Nanobody mutations against an ACB domain-containing protein

A helical lysine stands out on the target, an ACB domain-containing protein: the starting nanobody meets it with a salt bridge, hydrogen bonds and an aromatic ring. Nearby lie a hydrophobic patch and a loop bearing an arginine. All structures and binding effects here are computed predictions, not experimental measurements.

Target: MPSAEFEEKAKAVSNLKTRPDDDALLKLYGLYKQATVGDNNTDKPGMFDLKGKYKWQAWKDLEGTSQEDAEQQYIAFATELIEKDN

Starting binder: QLQLVESGGGLVQAGGSLRLSCTASGRIDDGGWFRQGPGKEREFVASIDDFIGYTYYADSVKGRFTISRDNAKNTLYLQMNSLKSEDTAVYYCAKGRSDSFFTDKPSESDMDVWGKGTRVTVSS

Predicted complex (target, then binder):
């Protein structure tokens, strides 16, 4: 199960004053799924589900990253976004 | 076809609270609430995305309204506190298009499925 710090950062990034750009959102999403679930073993979404394809790929690209390492990467990246958010 | 049904509307005195629910027949990806006051165009109220659960609020409701979701129940919620007479409207739940990313304030064109609405009346 993810740490309390991980959950705290996840809550904070969902309430930032400025919405993170799409690349940042996808990175947060991928790291979150890798940290909480592990490798992406789901089927790739169909061609018309554009958001789903990007989300699926952001998670799939982290295949092989341990849940602990993904958690630490998530915390680090979320912290950067929080510090940058005025 | 996905169907959205709002509930929880009613008559409430100014300063009061209401919680709206939007139950879907399937998965809601990005979701939002809009409202239409008497004689006005439908306007954005709040949204929640399917990436990190990022929430965005219209300035007029910020700090008073909270959007949330329960994916296990395919339900969106809108907690409305400190209600004012200008909050009187029909409130609509909406699902975001799968081929559209929210940027800043979502618009009606970012939504592809709408509920029928639930009426909220705030009396003074």
């Amino acid at each position: 199960m993810p740490s309390a710090e991980f959950e705290e950062k996840a809550k904070a990034v969902s309430n930032l004053k400025t919405r993170p750009d799409d690349d940042a959102l996808l990175k947060l999403y991928g790291l979150y799924k890798q940290a909480t679930v592990g490798d992406n073993n789901t089927d790739k979404p169909g061609m018309f589900d554009l958001k789903g394809k990007y989300k699926w790929q952001a998670w799939k690209d982290l295949e092989g990253t341990s849940q602990e390492d993904a958690e630490q990467q998530y915390i680090a990246f979320a912290t950067e976004l929080i510090e940058k958010d005025n | 076809q996905l169907q959205l049904v709002e509930s929880g509307g009613g008559l409430v005195q100014a300063g009061g609270s209401l919680r709206l629910s939007c139950t879907a027949s399937g998965r809601i990806d990005d979701g939002g609430w809009f409202r239409q006051g008497p004689g006005k165009e439908r306007e954005f109220v709040a949204s929640i995305d399917d990436f990190i659960g990022y929430t965005y609020y219209a300035d007029s409701v910020k700090g008073r309204f909270t959007i949330s979701r329960d994916n296990a129940k395919n339900t969106l919620y809108l907690q409305m506190n400190s209600l004012k007479s200008e909050d009187t409207a029909v409130y609509y739940c909406a699902k975001g298009r799968s081929d559209s990313f929210f940027t800043d304030k979502p618009s009606e064109s970012d939504m592809d499925v709408w509920g029928k609405g639930t009426r909220v009346t705030v009396s003074s």

Numbering is sequential along each chain, with no antibody scheme. Initially, binder D30 and F101 contact that lysine, target K51. Binder F51 and I52 cover the patch around target L25, while binder Y54 lies along the loop containing target R19. Mutations always refer to the binder, and the starting design is the first running best.

1. Y54E seems, in prediction, to hurt binding severely. The tyrosine rests against target S14, L16, R19 and P20 and hydrogen-bonds to the backbone of L16 and R19. With glutamate, the binder cannot be placed reliably. A charge complementary to the arginine is apparently no substitute for the ring and its hydroxyl.

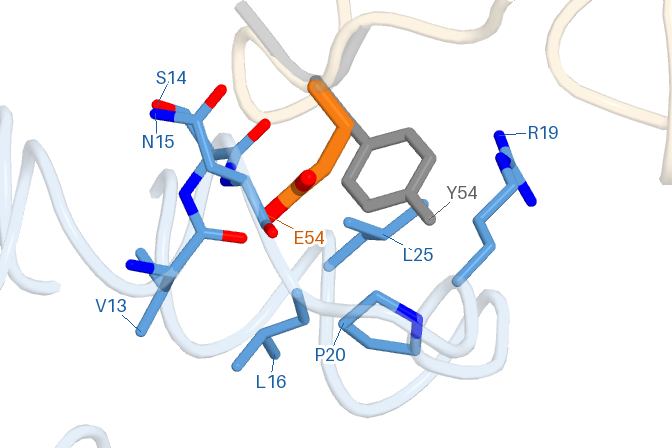
Y54E overlaid on the earlier pose near target S14, L16, R19 and P20, with the old side chain gray, the new one orange and target residues blue. Dashes in these pictures mark polar contacts in a single prediction; a bond that most other predictions lack is treated as absent in the text.

2. In silico, the F51I/T103S variant's affinity improves over the running best, and both mutations are kept. Binder I51 still packs against target L25 and L26 but leaves target K55, while position 103 gives up a marginal contact with target R19. Binder I52 now reaches target Y29, and binder T55 adds hydrogen bonds to target S14 and N15, although binder S98 loses its backbone bond to target K51. The smaller residue at 51 may let its neighbours settle, but neither mutation is tested alone.

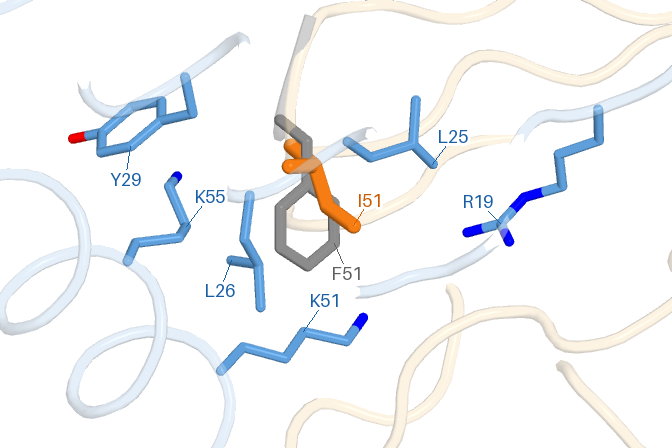
F51I among target L25, L26, Y29 and K55.

3. Predicted binding deteriorates sharply after D30W/I52Y. Binder D30 had formed a salt bridge with target K51, and binder I52 had nestled among target V13, L25, L28 and Y29. No dependable binding arrangement remains. The lost charge, crowding by the larger tyrosine, or both could be responsible.

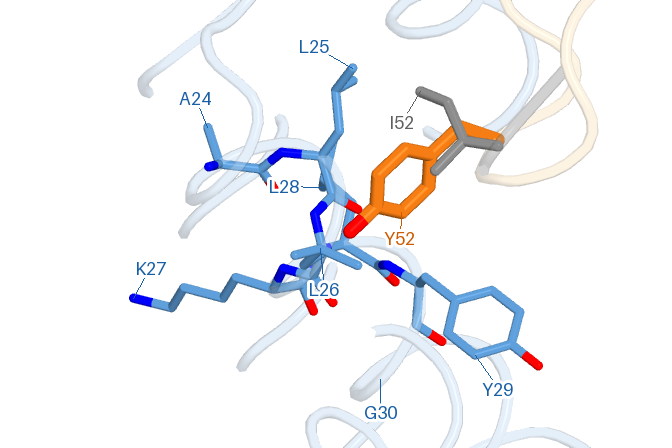
I52Y overlaid on the earlier pose near target L25, L28 and Y29.

4. D49G/G53A is expected to lower affinity greatly. It removes the carboxylate that pairs with target R19 and adds a methyl group where glycine only grazes target S14. The binder's placement becomes uncertain. Glycine may permit a tight backbone turn here, but that cannot be separated from the loss of the salt bridge.

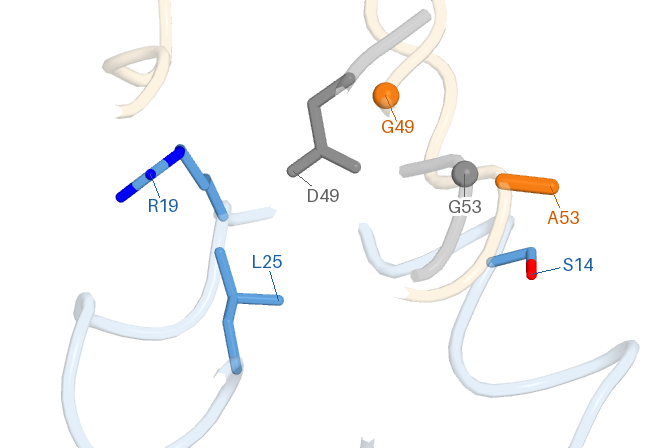
D49G/G53A with target S14, R19 and L25.

5. D30Y/G53L looks very damaging to modelled binding. Tyrosine cannot reproduce the salt bridge to target K51, and leucine brings bulk to a position that had no side chain beside target S14. Either change might explain why no convincing complex emerges.

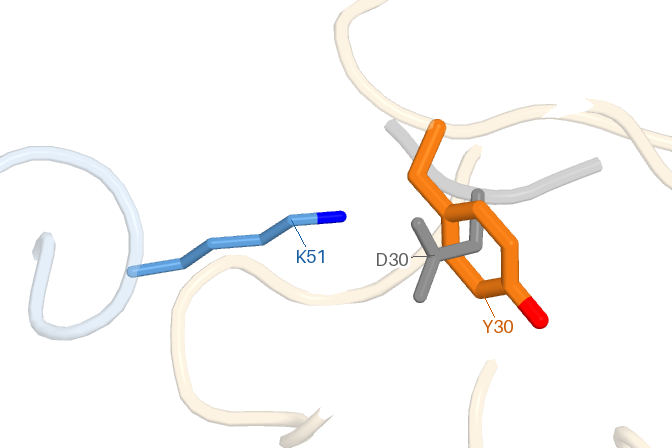
D30Y beside target K51.

6. The computed affinity of D30L/D99S falls far below the running best. Binder D30 had paired with target K51, whereas binder D99 only brushed target L50, and the variant has no trustworthy pose. The salt bridge is the more obvious loss, though D99 could matter for the shape of its own loop.

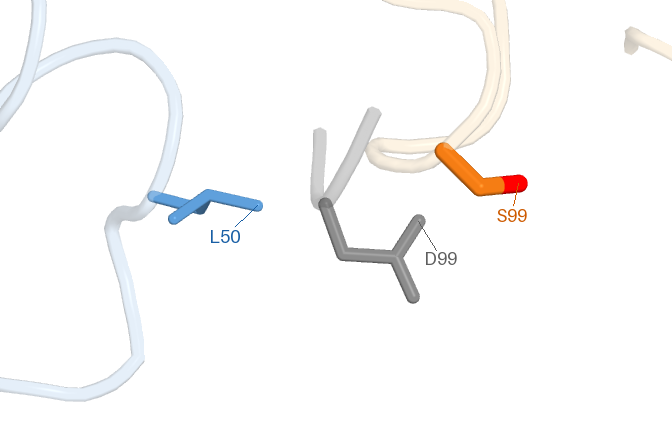
D99S overlaid on the earlier pose beside target L50.

7. Predicted binding improves after T55K/S100R, which becomes the running best. Binder K55 keeps the backbone pairing with target S14 and another hydrogen bond to that residue, but drops threonine's bond to target N15. Binder R100 retains serine's backbone bond to target K51. Neither new charge forms a salt bridge, so the contacts do not readily explain the gain.

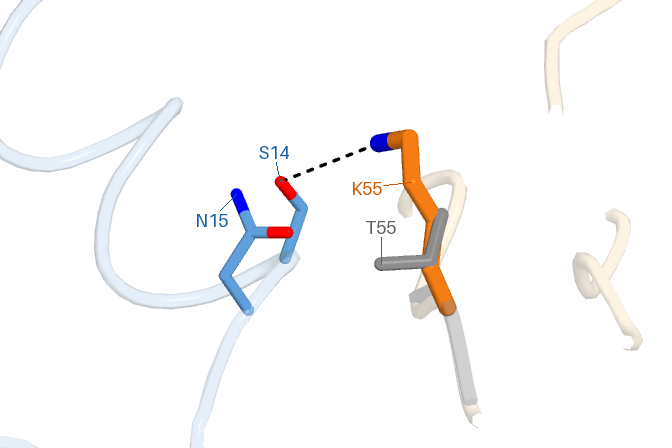
T55K beside target S14 and N15.

8. I52N is expected to weaken affinity by a large margin. Isoleucine spans target V13, L25, L28 and Y29, whereas asparagine reaches only L28. Binder I51 also leaves target L26, which binder F101 now touches, and binder D50 loses its backbone bond to target K55. An amide is costly to strip of water and probably gets little in return from this nonpolar patch.

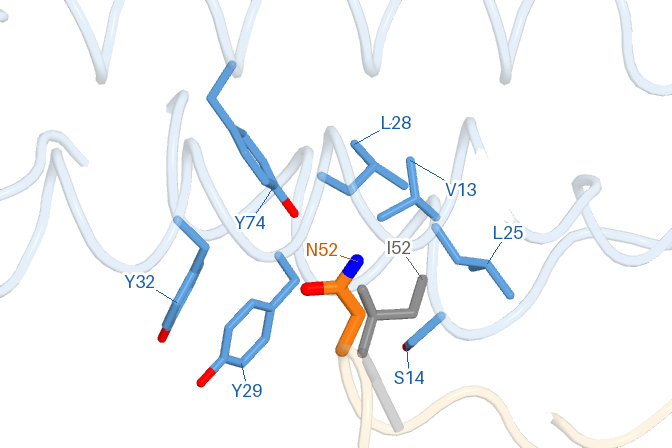
I52N among target V13, L25, L28 and Y29.

9. Y54Q/D104P appears to hurt predicted binding badly. Glutamine keeps a hydrogen bond to the backbone of target L16 but none of the ring's packing, and proline loses a faint contact with target R19. Binder D49 and Y56 make polar contacts with that arginine, yet binder I51 and I52 shed some packing and binder K55 loses its backbone pairing with target S14. The missing ring is a plausible cause, though proline may contribute.

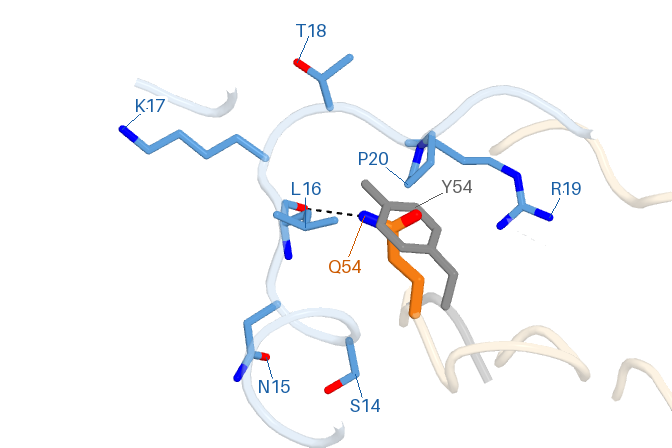
Y54Q with target S14, L16, R19 and P20.

10. In silico, S98N raises affinity over the running best and is carried forward. Serine only skims target L50 and K51, while N98 forms a backbone-to-backbone hydrogen bond with K51. Binder I52 meanwhile loses contact with target Y29. Since the new bond uses main-chain atoms, asparagine presumably acts by favoring a suitable loop conformation.

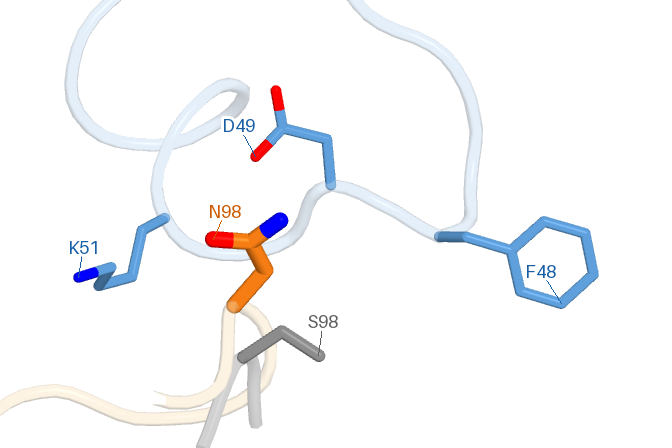
S98N near target F48, D49 and K51.

11. Modelled binding deteriorates after R100W/F101D. Binder F101 had packed against target D22, L26, K51 and Y54, and aspartate holds no lasting contact there. Tryptophan, replacing a lightly engaged arginine, covers target D22, L26 and K51 and hydrogen-bonds to D22, but binder N98 loses its backbone bond. A neighbouring ring seems not to compensate, and the new carboxylate may be repelled by target D22.

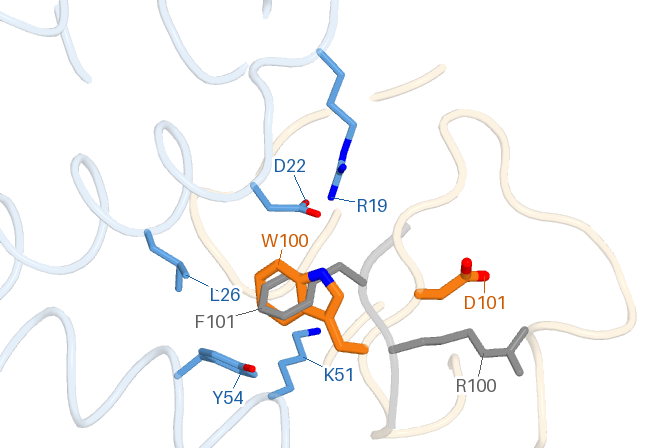
R100W/F101D with target D22, L26, K51 and Y54.

12. F102P is expected to leave affinity essentially intact, and the running best stands. Proline preserves the backbone hydrogen bond to target R19, while binder I51, Y54 and D104 gain packing against target K51, T18 and R19, respectively. Position 102 probably works through its carbonyl, which proline also offers.

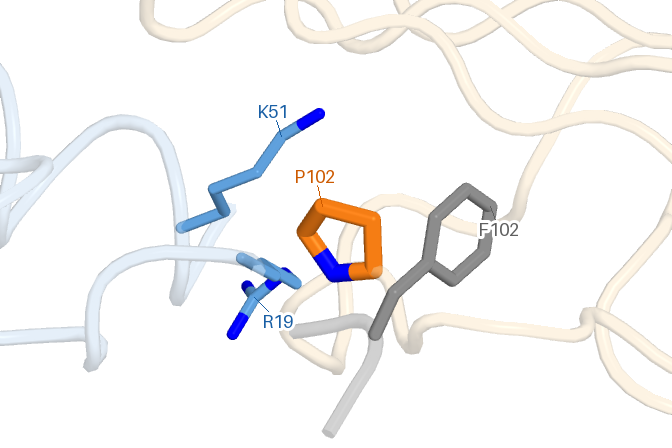
F102P near target R19 and K51.

13. G53F/Y54N seems to cost a great deal of predicted affinity. A bulky ring replaces the glycine beside target S14, while a short amide replaces the tyrosine that lay along target L16, R19 and P20. The complex can no longer be modelled with confidence. Crowding at 53 and lost packing at 54 are both plausible causes.

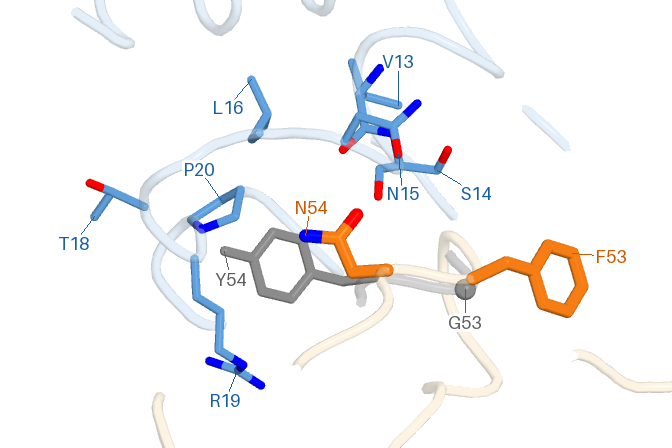
G53F/Y54N with target S14, L16, R19 and P20.

14. The computed affinity of I52N/R100D declines steeply relative to the running best. Binder I52 had packed against target V13, L25 and L28, while binder R100 scarcely met target K51, and no reliable pose is found. I52N alone is already very unfavorable in variant 8, so this says little about aspartate at 100.

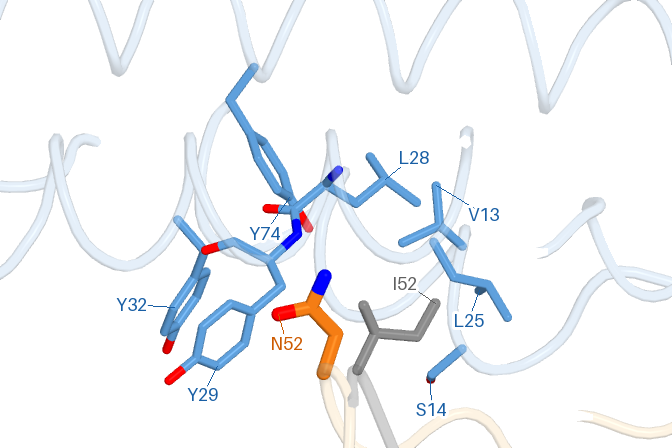
I52N with target V13, L25, L28 and Y29.

15. Predicted binding worsens after Y54F/N98D. Phenylalanine keeps the ring's packing but, lacking a hydroxyl, loses the hydrogen bonds to the backbone of target L16 and R19. Binder D98 loses the backbone pairing with target K51. Gains elsewhere, including a salt bridge from binder D49 to target R19, apparently fall short, and either mutation could account for the decline.

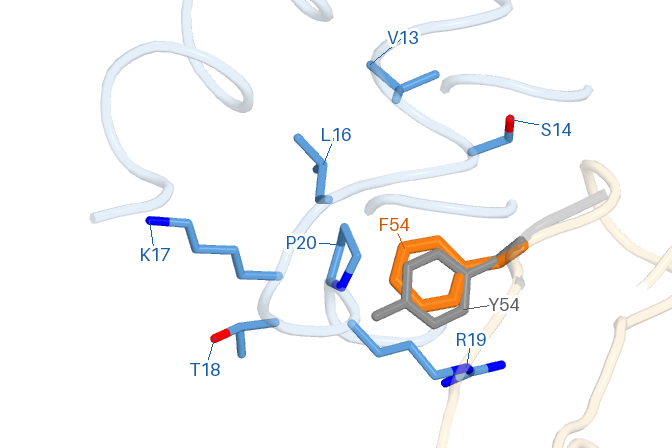
Y54F against target S14, L16, R19 and P20.

16. S103R is expected to leave affinity about where it is, and is not adopted. Serine and arginine alike make only glancing contact with target R19. The position seems peripheral enough to tolerate added length and positive charge.

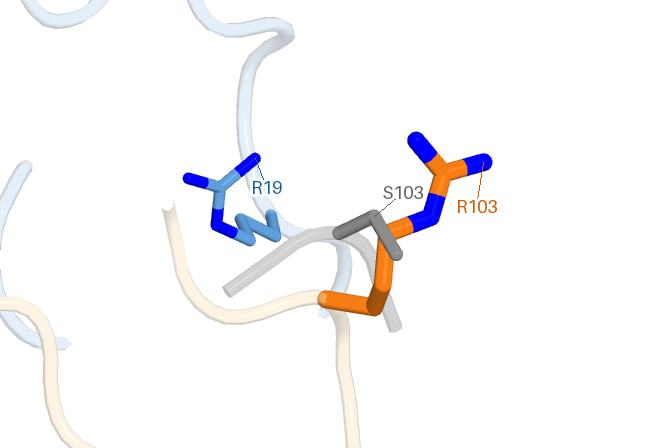
S103R beside target R19.

17. R27W/R100Y looks strongly harmful to computed binding. Tryptophan removes a positive charge near target K55 and makes no persistent contact, while tyrosine, like arginine before it, only brushes target K51. Binder I52 even regains target Y29. Relieving a repulsion would ordinarily help, and the contacts do not explain this result.

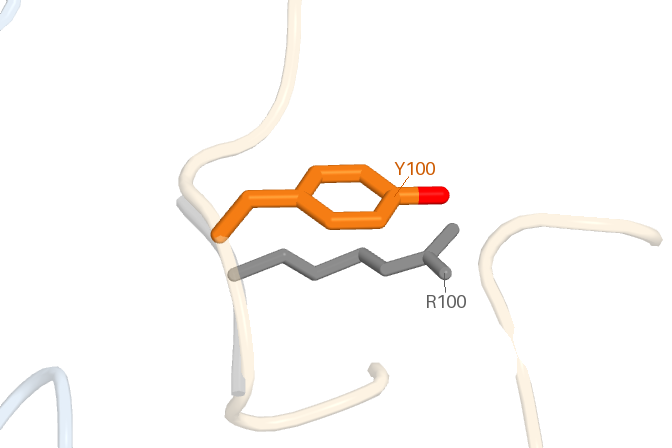
R100Y, with no target residue close enough to be drawn.

18. In silico, the D30Y/I52V variant's affinity declines relative to the running best. Tyrosine trades the salt bridge with target K51 for a slight touch, and the shorter valine keeps target L25 and L28 but misses V13. Binder D50 now pairs with target K51. That replacement bridge might help explain why the drop is milder than in other D30 variants.

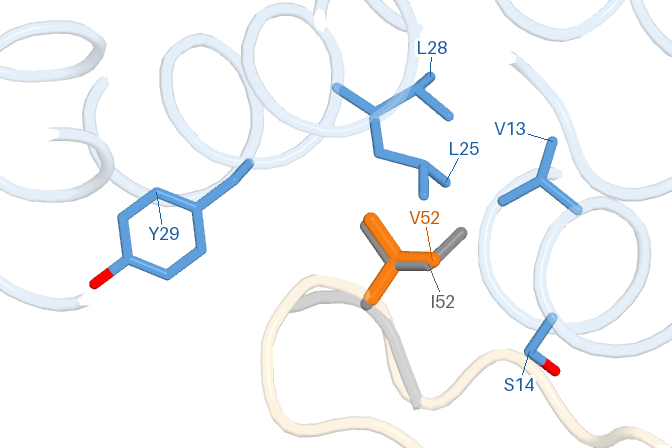
I52V among target V13, L25 and L28.

19. Modelled binding weakens after Y54L. Leucine still packs against target S14, L16 and R19 but loses P20 and the backbone hydrogen bonds, while binder Y56 gains contact with target R19. A nonpolar side chain appears to do part of tyrosine's job, consistent with a smaller penalty than glutamate incurs.

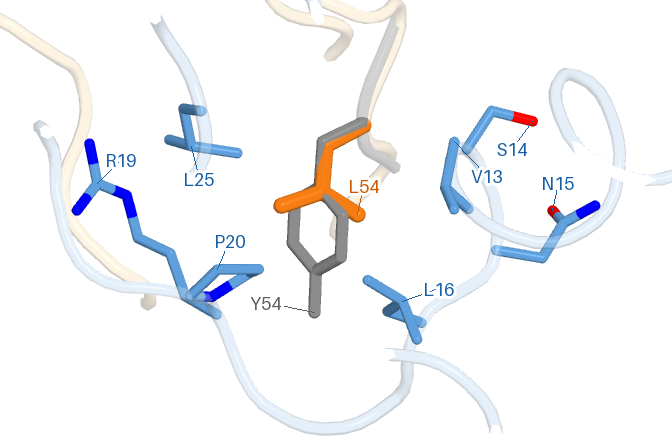
Y54L with target S14, L16, R19 and P20.

The best design overall is variant 10, which carries F51I/T55K/S98N/S100R/T103S and is predicted to bind far better than the start, with a confidently modelled interface.

Final binder: QLQLVESGGGLVQAGGSLRLSCTASGRIDDGGWFRQGPGKEREFVASIDDIIGYKYYADSVKGRFTISRDNAKNTLYLQMNSLKSEDTAVYYCAKGRNDRFFSDKPSESDMDVWGKGTRVTVSS

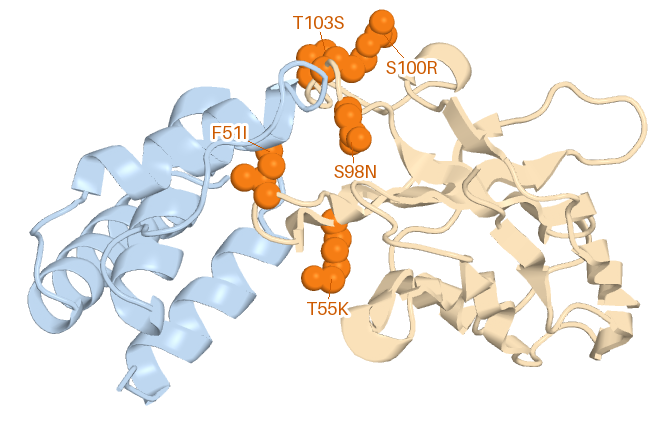
The whole final complex, with the target pale blue, the binder pale orange and side chains that differ from the start as orange spheres.

The predictions favor compact hydrophobic side chains on the target's helical patch: isoleucine at binder 52 against target V13, L25 and L28, and, on less direct evidence, isoleucine at binder 51. Along the target loop they favor tyrosine at binder 54, which combines ring packing with hydrogen bonds to the backbone of target L16 and R19.

Around target K51, the favored binder offers aspartate at 30 for a salt bridge, asparagine at 98 for backbone pairing and phenylalanine at 101 for packing, although 30 and 101 are only varied alongside other positions. Binder D50 pairs with target K55 but is never varied. Binder positions 55 and 102 contribute backbone hydrogen bonds, and 102 and 103 tolerate the substitutions tried.

The predictions argue most directly against a polar residue at binder 52 and against replacing binder Y54. Paired mutations also counsel caution about enlarging binder G53, removing the charges of binder D30 or D49, putting aspartate at 98 or 101, or making 27 and 100 aromatic together.